# Computed mutation series for a nanobody against the J517_1871 family lipoprotein

The target was the J517_1871 family lipoprotein from *Pseudomonas*, possibly a single domain of it, with this sequence: MRAIALFIAAATLAGCTMPFDDLRNNDFVSVQPQPAPSDIAGVWTGSAGPYLMTLIINSDGTGSHCYTWGESNVLERLKFDGNQVRIQDGSRLKVYRSGYQLIGQAPYTGSQPINFVQDSNLANASVYCAKNL

The binder was a nanobody, numbered sequentially along the chain, with this starting sequence: QVQLQESGGGLVQAGGSLRLSCAASGNISIRQPMGWYRQAPGKEREFVAAILSNGGINYADSVKGRFTISRDNAKNTVYLQMNSLKPEDTAVYYCASGFGQYWGQGTQVTVSS

This is the structural model for those sequences.
Amino acid sequence: MRAIALFIAAATLAGCTMPFDDLRNNDFVSVQPQPAPSDIAGVWTGSAGPYLMTLIINSDGTGSHCYTWGESNVLERLKFDGNQVRIQDGSRLKVYRSGYQLIGQAPYTGSQPINFVQDSNLANASVYCAKNL
Amino acid sequence: QVQLQESGGGLVQAGGSLRLSCAASGNISIRQPMGWYRQAPGKEREFVAAILSNGGINYADSVKGRFTISRDNAKNTVYLQMNSLKPEDTAVYYCASGFGQYWGQGTQVTVSS
């Protein structure tokens, strides 16, 4: 308990930096952002079960991921690695265009896709995400 | 492939307790949203509890106050402590990750009256 309080205080400048207790292969920190194609870059909102998710994918491959479930909200970083959106929490989504949508699918057989629509004005984002992105 | 392994199910009398475990292996980090769902015979799968990336927690109304979700990052494991069990809690309990995109095989919980 005492160690947990210390690491929280030490992480203030890095925002929501995760504890390093068992991060032998912390892949997100070492992911090198790659340029996102113009049809991938943008602001995208979609639903995945109970989660309302918004991705900001910058042309340089950096970005933000925000999601809301009811009154619970999370804002974190993302990086585009050339094929996948890599989310700070360890989630990975292969992304590609299908018509007007961006499709995000975990890179495993049988995973459910997430359908995202363009949302540059954050009109479809949750209230929290619209205010904090 | 994604691997989530549930354990800790079994037969228990009404009013009793069980602790379910969900051990994640492979390239799954339990820092992503993790959840418990359940499915009784002939019913649709329903939400039970979730723990989000920032530690935020949601419970279904039917289990709030009786069930507690937690995670142990060092063990890459998520838990569901189930107290004051009722016969209507009888179901197969599934662990899910990746915003509900990956699921374990499930563990049976049977609560006898």

All structures and all binding outcomes below were computed by a model; none was measured in an experiment.

## 1. S53A

With S53A, made on the starting design as the first running best, this binder was predicted to grip the target far worse. S53 sat in CDR2, where its side chain hydrogen-bonded to target Y67 and D89 while its backbone also bonded to Y67. For A53 the model gave no trustworthy placement, so its contacts cannot be described. Alanine's methyl group cannot form hydrogen bonds, and losing the hydroxyl probably mattered here. The starting design remained the running best.

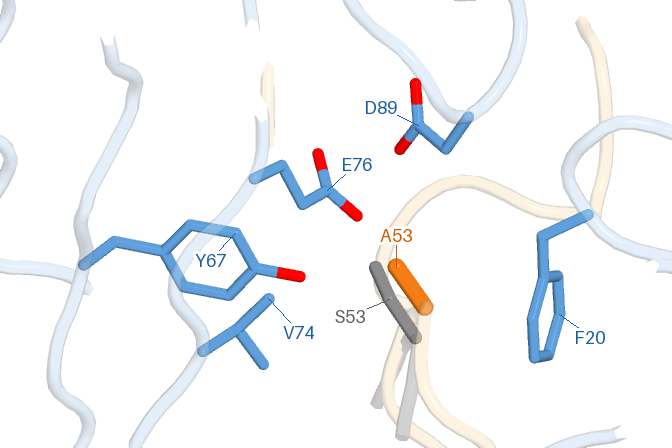
Close-up of S53A, with the old side chain in gray, the new one in orange and target residues, including Y67 and D89, in blue. Each close-up shows one of several predicted models, with close polar atoms joined by dashes; some don't hold up in repeat predictions, and the text doesn't count them.

## 2. G56S

Of the two, the running best and the G56S variant, the better predicted binder of the target was the variant, by a plain margin. G56, in CDR2, had no lasting contact with the target, and S56 came only marginally close to target S72. Elsewhere, binder R31 settled against target D22, while V2 lost its contact with Y108 and Y102 its contact with A106. A small polar side chain suits a spot near a serine, but so slight a contact does not really explain the gain. G56S was carried forward in the new running best.

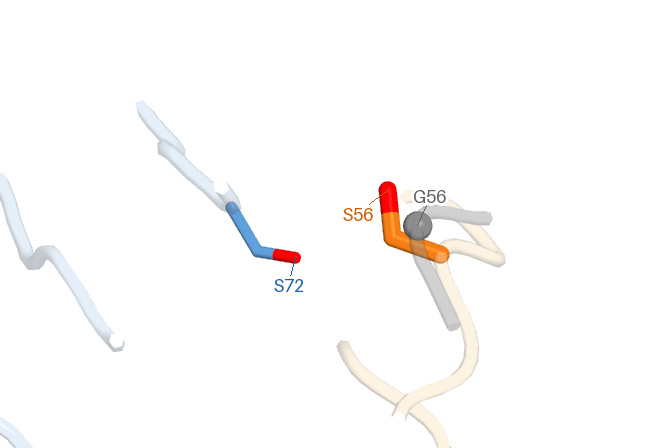
Close-up of G56S beside target S72.

## 3. R31H + L52P

Upon R31H + L52P, the complex with the target was predicted to form far less readily. In the running best, R31 of CDR1 made a salt bridge with target D22, and L52 of CDR2 lay against target Y51, Y67, S72 and V74. Neither replacement could be placed reliably. Histidine carries a weaker positive charge than arginine, and proline is more rigid and less bulky than leucine, so either change could have hurt; this candidate could not separate them. The running best was kept.

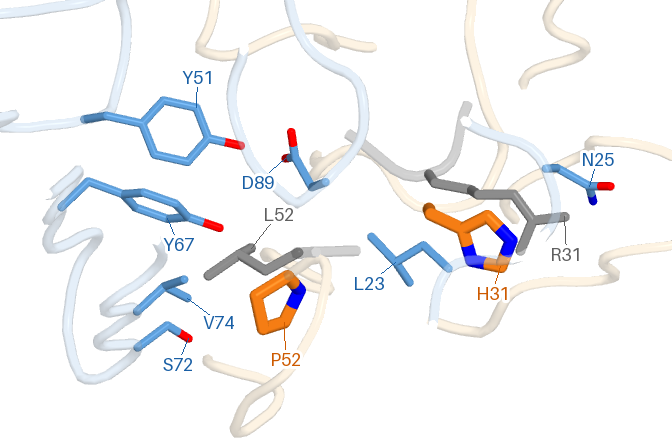
Close-up of R31H and L52P, with target residues including Y51, Y67, V74 and D89.

## 4. N58L + F99I

Tagged N58L + F99I; the binder was now predicted to bind the target much less readily. N58, in CDR2, had hydrogen-bonded to target S72. F99, in CDR3, had rested against target Y51, M53, H65 and Y67, a largely aromatic pocket. The model was unsure where the altered binder sat. Leucine cannot replace the amide's hydrogen bond, and isoleucine lacks an aromatic ring, but the share of each mutation in the loss stayed unresolved. The running best did not change.

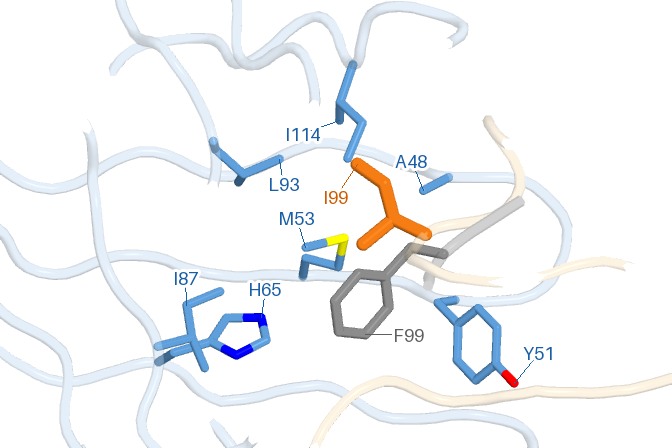
Close-up of F99I, the variant laid onto the earlier design's pose, with target residues including Y51, M53 and H65.

## 5. L52P

In the presence of L52P alone, predicted binding to the target appeared strongly diminished. The starting point was the same as in candidate 3: L52 against target Y51, Y67, S72 and V74, all on strands. Once more, P52 left the complex without a dependable pose. The proline was therefore damaging without any help from R31H, plausibly because it covers this mostly nonpolar patch less well than leucine. The mutation was dropped.

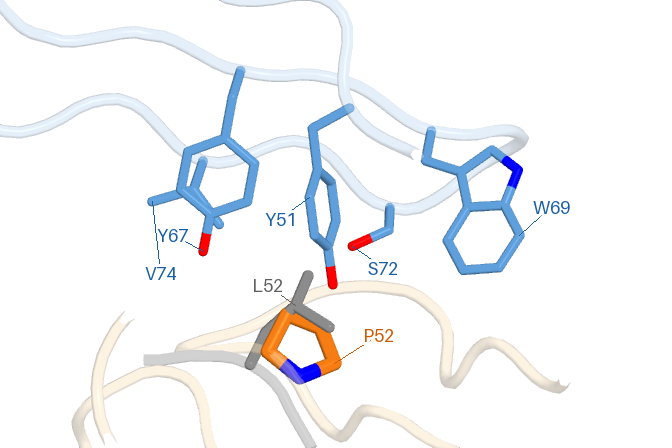
Close-up of L52P, with target residues including Y51, Y67, S72 and V74.

## 6. I28S

With I28S, this binder was predicted to grip the target worse, though not drastically so. I28, in CDR1, had lain against the ring of target Y108; S28 had no stable contact, and the whole pose moved. In the shifted pose, S53 bonded to target E76 and N58 to the backbone of W69, but N27's backbone lost its bond to Y108, R31 its salt bridge with D22, and N58 its bond to S72. Serine is small and polar, so it probably could not replace isoleucine's greasy contact. The running best stood.

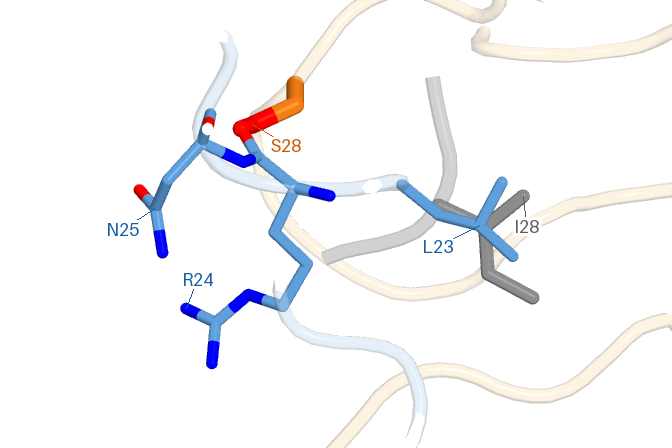
Close-up of I28S, the old binder laid onto the new pose, with target L23, R24 and N25.

## 7. Y59V

Of the two, the running best and the Y59V variant, the better predicted binder of the target was neither; they came out about level. Y59 lies at the end of CDR2 and had no steady contact with the target, and V59 had none either. The salt bridge between binder R31 and target D22 disappeared, without a noticeable predicted cost. The likely reason for the small effect is that this side chain does not take part in the interface. Y59 was retained.

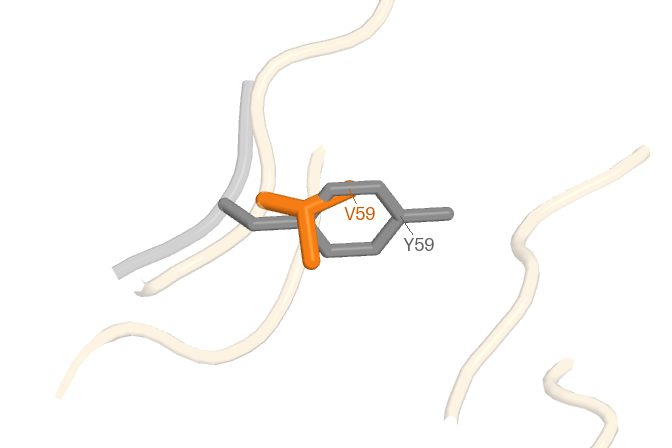
Close-up of Y59V, where no target residue is near enough to be drawn.

## 8. F99V

Upon F99V, the complex with the target was predicted to form far less readily. This tested the CDR3 phenylalanine by itself, against the same target residues as before: Y51, M53, H65 and Y67. With V99, the model could not settle on a pose. Valine is smaller and has no ring, so it probably left this pocket poorly filled. F99 stayed in the running best.

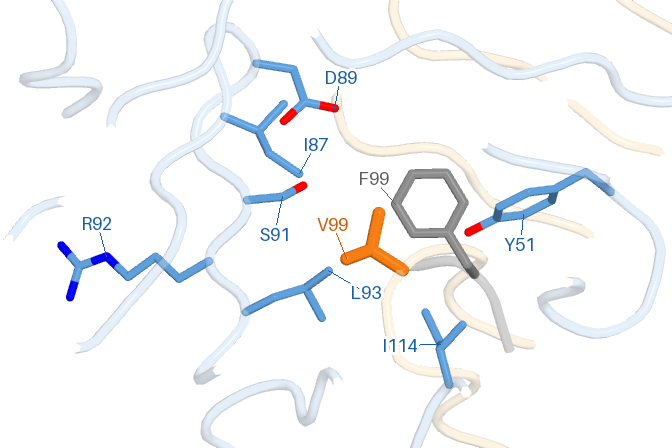
Close-up of F99V, with target residues including Y51, L93 and I114.

## 9. A50V + Y102M

Tagged A50V + Y102M; the binder was now predicted to bind the target more readily, a plain gain. Residue 50, in CDR2, touched target W69 both as alanine and as valine. In CDR3, Y102 had only grazed target T109 and S111, whereas M102 lay against Y108. Framework residue N76 also came to rest on target R24. Methionine's flexible, nonpolar chain may suit the tyrosine ring, but with two mutations together the credit could not yet be assigned. Both were carried forward.

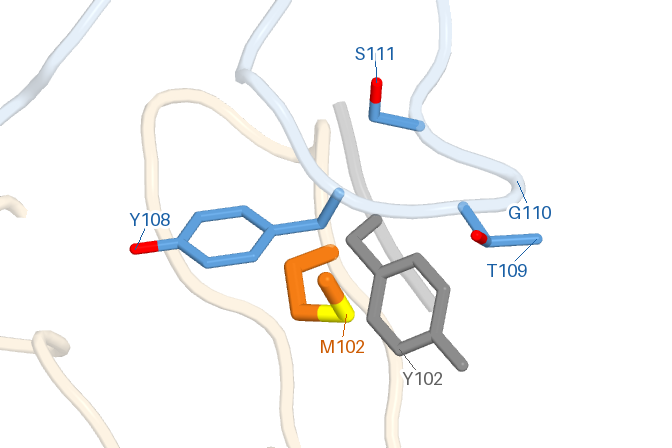
Close-up of Y102M, with target Y108, T109, G110 and S111.

## 10. L52P + M102Y

In the presence of L52P + M102Y, predicted binding to the target appeared strongly diminished. M102Y restored the original tyrosine, giving up methionine's contact with target Y108, while L52P removed the leucine lying on Y51, Y67 and V74. No reliable pose emerged. Since L52P had been just as damaging alone, it could account for this loss, and the candidate said little about residue 102. The running best kept L52 and M102.

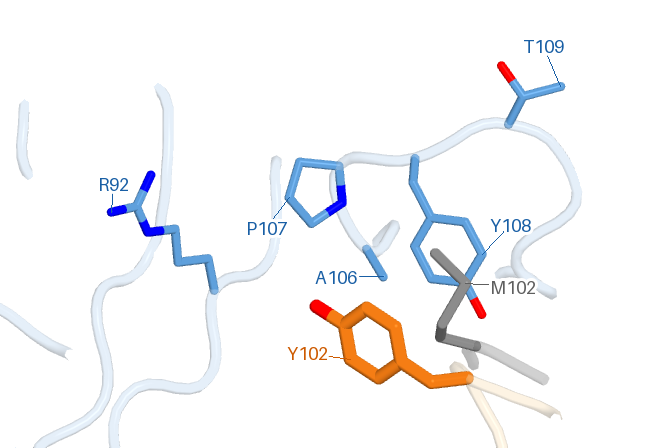
Close-up of M102Y, with target residues including A106, Y108 and T109.

## 11. V50A

With V50A, this binder was predicted to grip the target better, again by a plain margin. The mutation restored the original alanine while keeping M102, and A50 still touched target W69. L52 regained S72, N76 hydrogen-bonded to N25, and the backbones of G100 and target Q112 paired. In exchange, S29 left N25, and Q32 lost its bonds to D89 and S91. Valine's extra bulk was apparently not useful beside W69. With alanine back, the earlier gain is better attributed to M102 than to V50. V50A was carried forward.

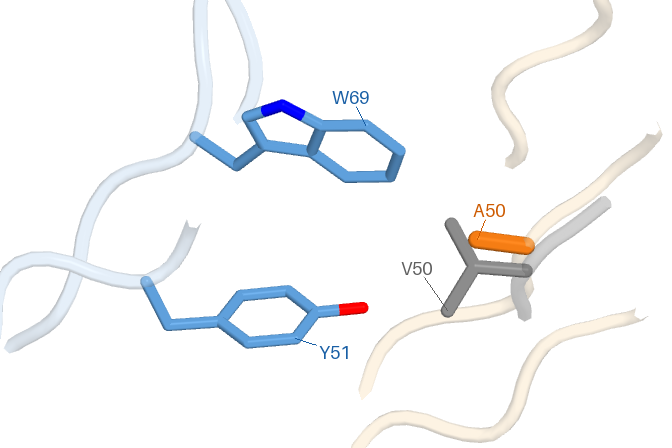
Close-up of V50A, with target Y51 and W69.

## 12. L52P

Of the two, the running best and the L52P variant, the better predicted binder of the target was the running best, by a wide margin. L52 again covered target Y51, Y67, S72 and V74, and P52 again gave no pose worth trusting. The improvements made elsewhere in the binder had not made proline tolerable, consistent with a local need for leucine's bulk and flexibility. L52 was kept.

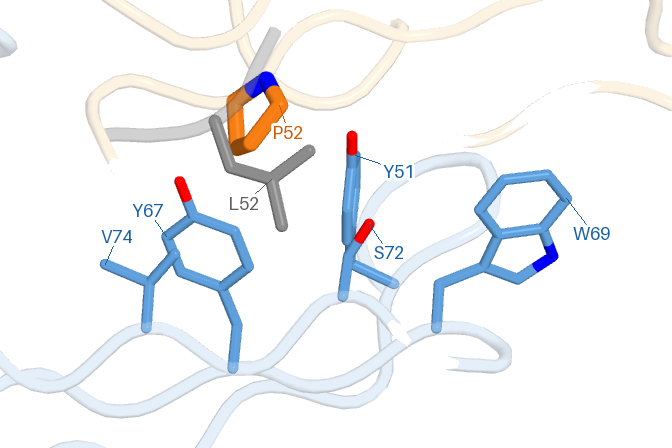
Close-up of L52P in the later background, with target residues including Y51, Y67, W69 and V74.

## 13. Q32A

Upon Q32A, the complex with the target was predicted to form far less readily. Q32, in CDR1, had been only loosely near target D89 and S91. A32 gained a backbone-to-backbone hydrogen bond with D89, yet R31 came away from D89, and Q101 from A48 and Q112. Alanine lacks glutamine's polar amide, which may matter in this polar spot, but the listed contacts do not fully explain so large a drop. Q32 was retained.

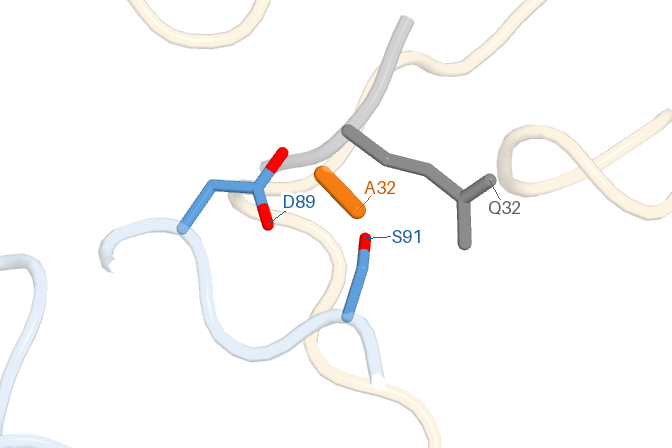
Close-up of Q32A, with target D89 and S91.

## 14. R31S

Tagged R31S; the binder was now predicted to bind the target less readily, a plain loss. R31 had rested against target D89; S31 instead hydrogen-bonded to that residue's backbone. Q32 gained a backbone pairing with D89 and Q101 a contact with I114, but N76 lost its bond to N25, G100 its pairing with Q112, and Q101 its contact with A48. Serine has no positive charge to set beside the acidic D89, a likely reason for the decline. R31 stayed.

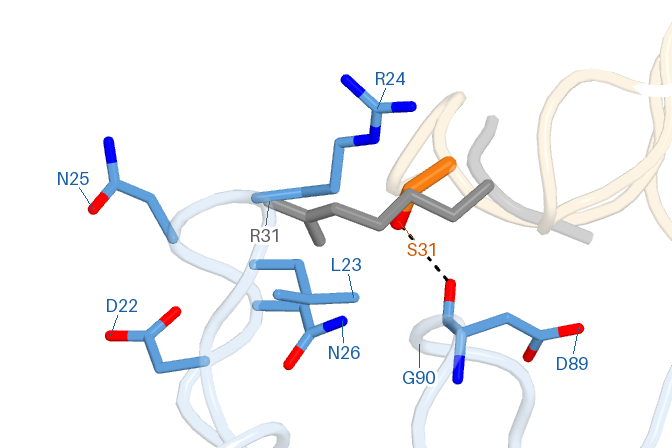
Close-up of R31S, with target residues including D22, N25, D89 and G90.

## 15. R31D + P33G

In the presence of R31D + P33G, predicted binding to the target appeared strongly diminished. Both residues are in CDR1: R31 lay by target D89, and P33 against the rings of Y51 and Y67. The variant had no confidently modelled pose. Aspartate would bring a negative charge towards an acidic residue, and glycine has no side chain to cover the tyrosines, so both are plausible culprits that remain unseparated. The running best was unchanged.

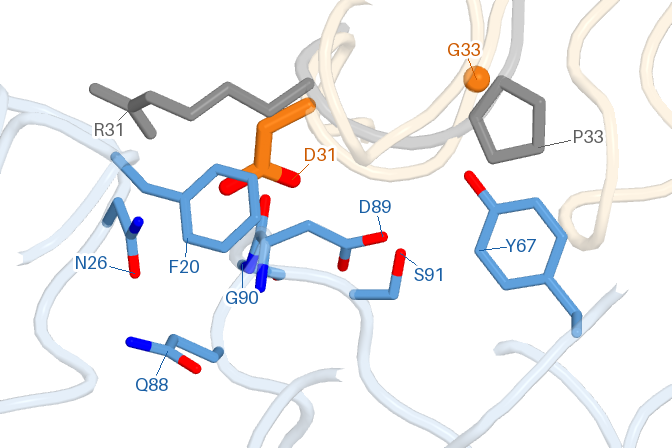
Close-up of R31D and P33G, the variant laid onto the earlier design's pose, with target residues including Y67, D89 and G90.

## 16. L52Y + F99I

With L52Y + F99I, this binder was predicted to grip the target far worse. The mutations replaced two neighbors in the interface: L52 on target Y51, Y67, S72 and V74, and F99 on Y51, M53, H65 and Y67. Neither new side chain could be located with confidence. Isoleucine again lacked the ring, and tyrosine may be too large for leucine's place, though its own effect was not isolated. Both original residues were kept.

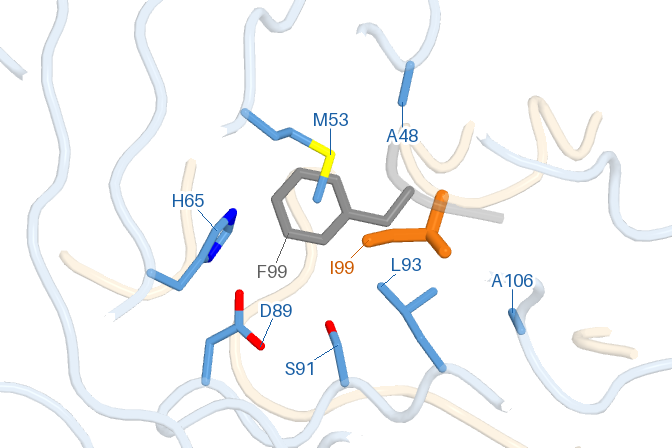
Close-up of F99I, the variant laid onto the earlier design's pose, with target residues including M53, H65 and L93.

## 17. P33M + M102Q

Of the two, the running best and the P33M + M102Q variant, the better predicted binder of the target was the running best, by a wide margin. P33 had covered target Y51 and Y67, and M102 now lay along G110 and S111. The model offered no firm position for either replacement. Methionine is longer and more flexible than proline, and glutamine is more polar than methionine; either difference could have contributed. The running best was kept.

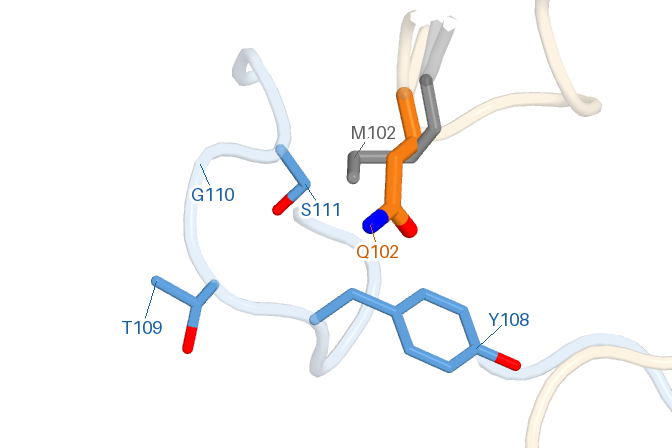
Close-up of M102Q, with target Y108, T109, G110 and S111.

## 18. N54A

Upon N54A, the complex with the target was predicted to form far less readily. The side chain of N54, in CDR2, had hydrogen-bonded to the backbone of target N73 and also touched V74. The pose of the A54 variant was too uncertain to interpret. Alanine has no amide with which to make that hydrogen bond, the probable source of the loss. N54 was retained.

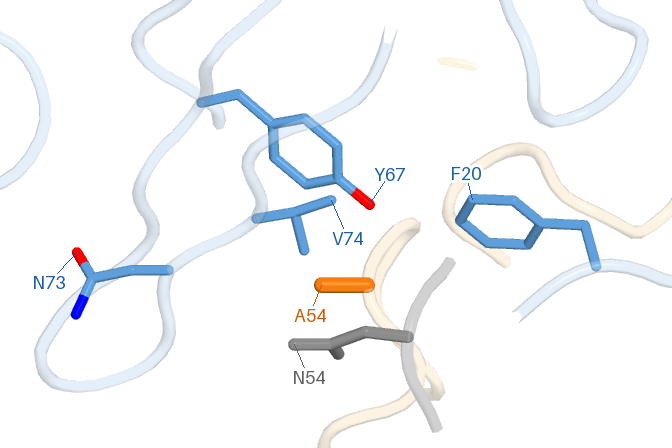
Close-up of N54A, the variant laid onto the earlier design's pose, with target residues including Y67, N73 and V74.

## Final design

The overall best was the design reached at candidate 11, predicted to bind far better than the start, from which it differed by G56S and Y102M: QVQLQESGGGLVQAGGSLRLSCAASGNISIRQPMGWYRQAPGKEREFVAAILSNGSINYADSVKGRFTISRDNAKNTVYLQMNSLKPEDTAVYYCASGFGQMWGQGTQVTVSS

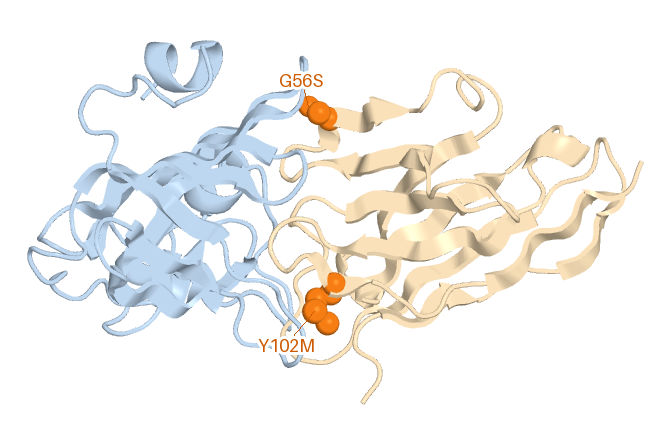
The whole final complex, with the target in pale blue, the binder in pale orange and the side chains that differ from the start as orange spheres.

## What this target wants from a binder

The predictions favored a nonpolar core against the target's strands. Position 99 needed an aromatic side chain: valine failed alone, and isoleucine failed in both combinations tried. Position 52 needed leucine rather than proline; tyrosine remained doubtful because it was tested only with F99I. P33 also covered Y51 and Y67, but its replacements were never tested alone.

Around that core, specific polar groups mattered. S53 and N54 should keep their hydrogen-bonding side chains, since alanine was heavily penalized at each. Q32 also deserved keeping, for reasons less clear. N58 bonded to S72, but its importance was not isolated.

At the edges, a nonpolar residue at 28 suited Y108, and a positive charge at 31 suited the acidic D22 and D89. Serine was worse at both positions; histidine and aspartate at 31 were tested only alongside other mutations. Small alanine was preferred to valine at 50 beside W69, and methionine to tyrosine at 102, where glutamine was not tested alone. Serine at 56 helped without a clear contact to explain it, while 59 tolerated valine.

The predictions thus advised against trimming F99, putting proline at 52, or removing the polar side chains of S53 and N54.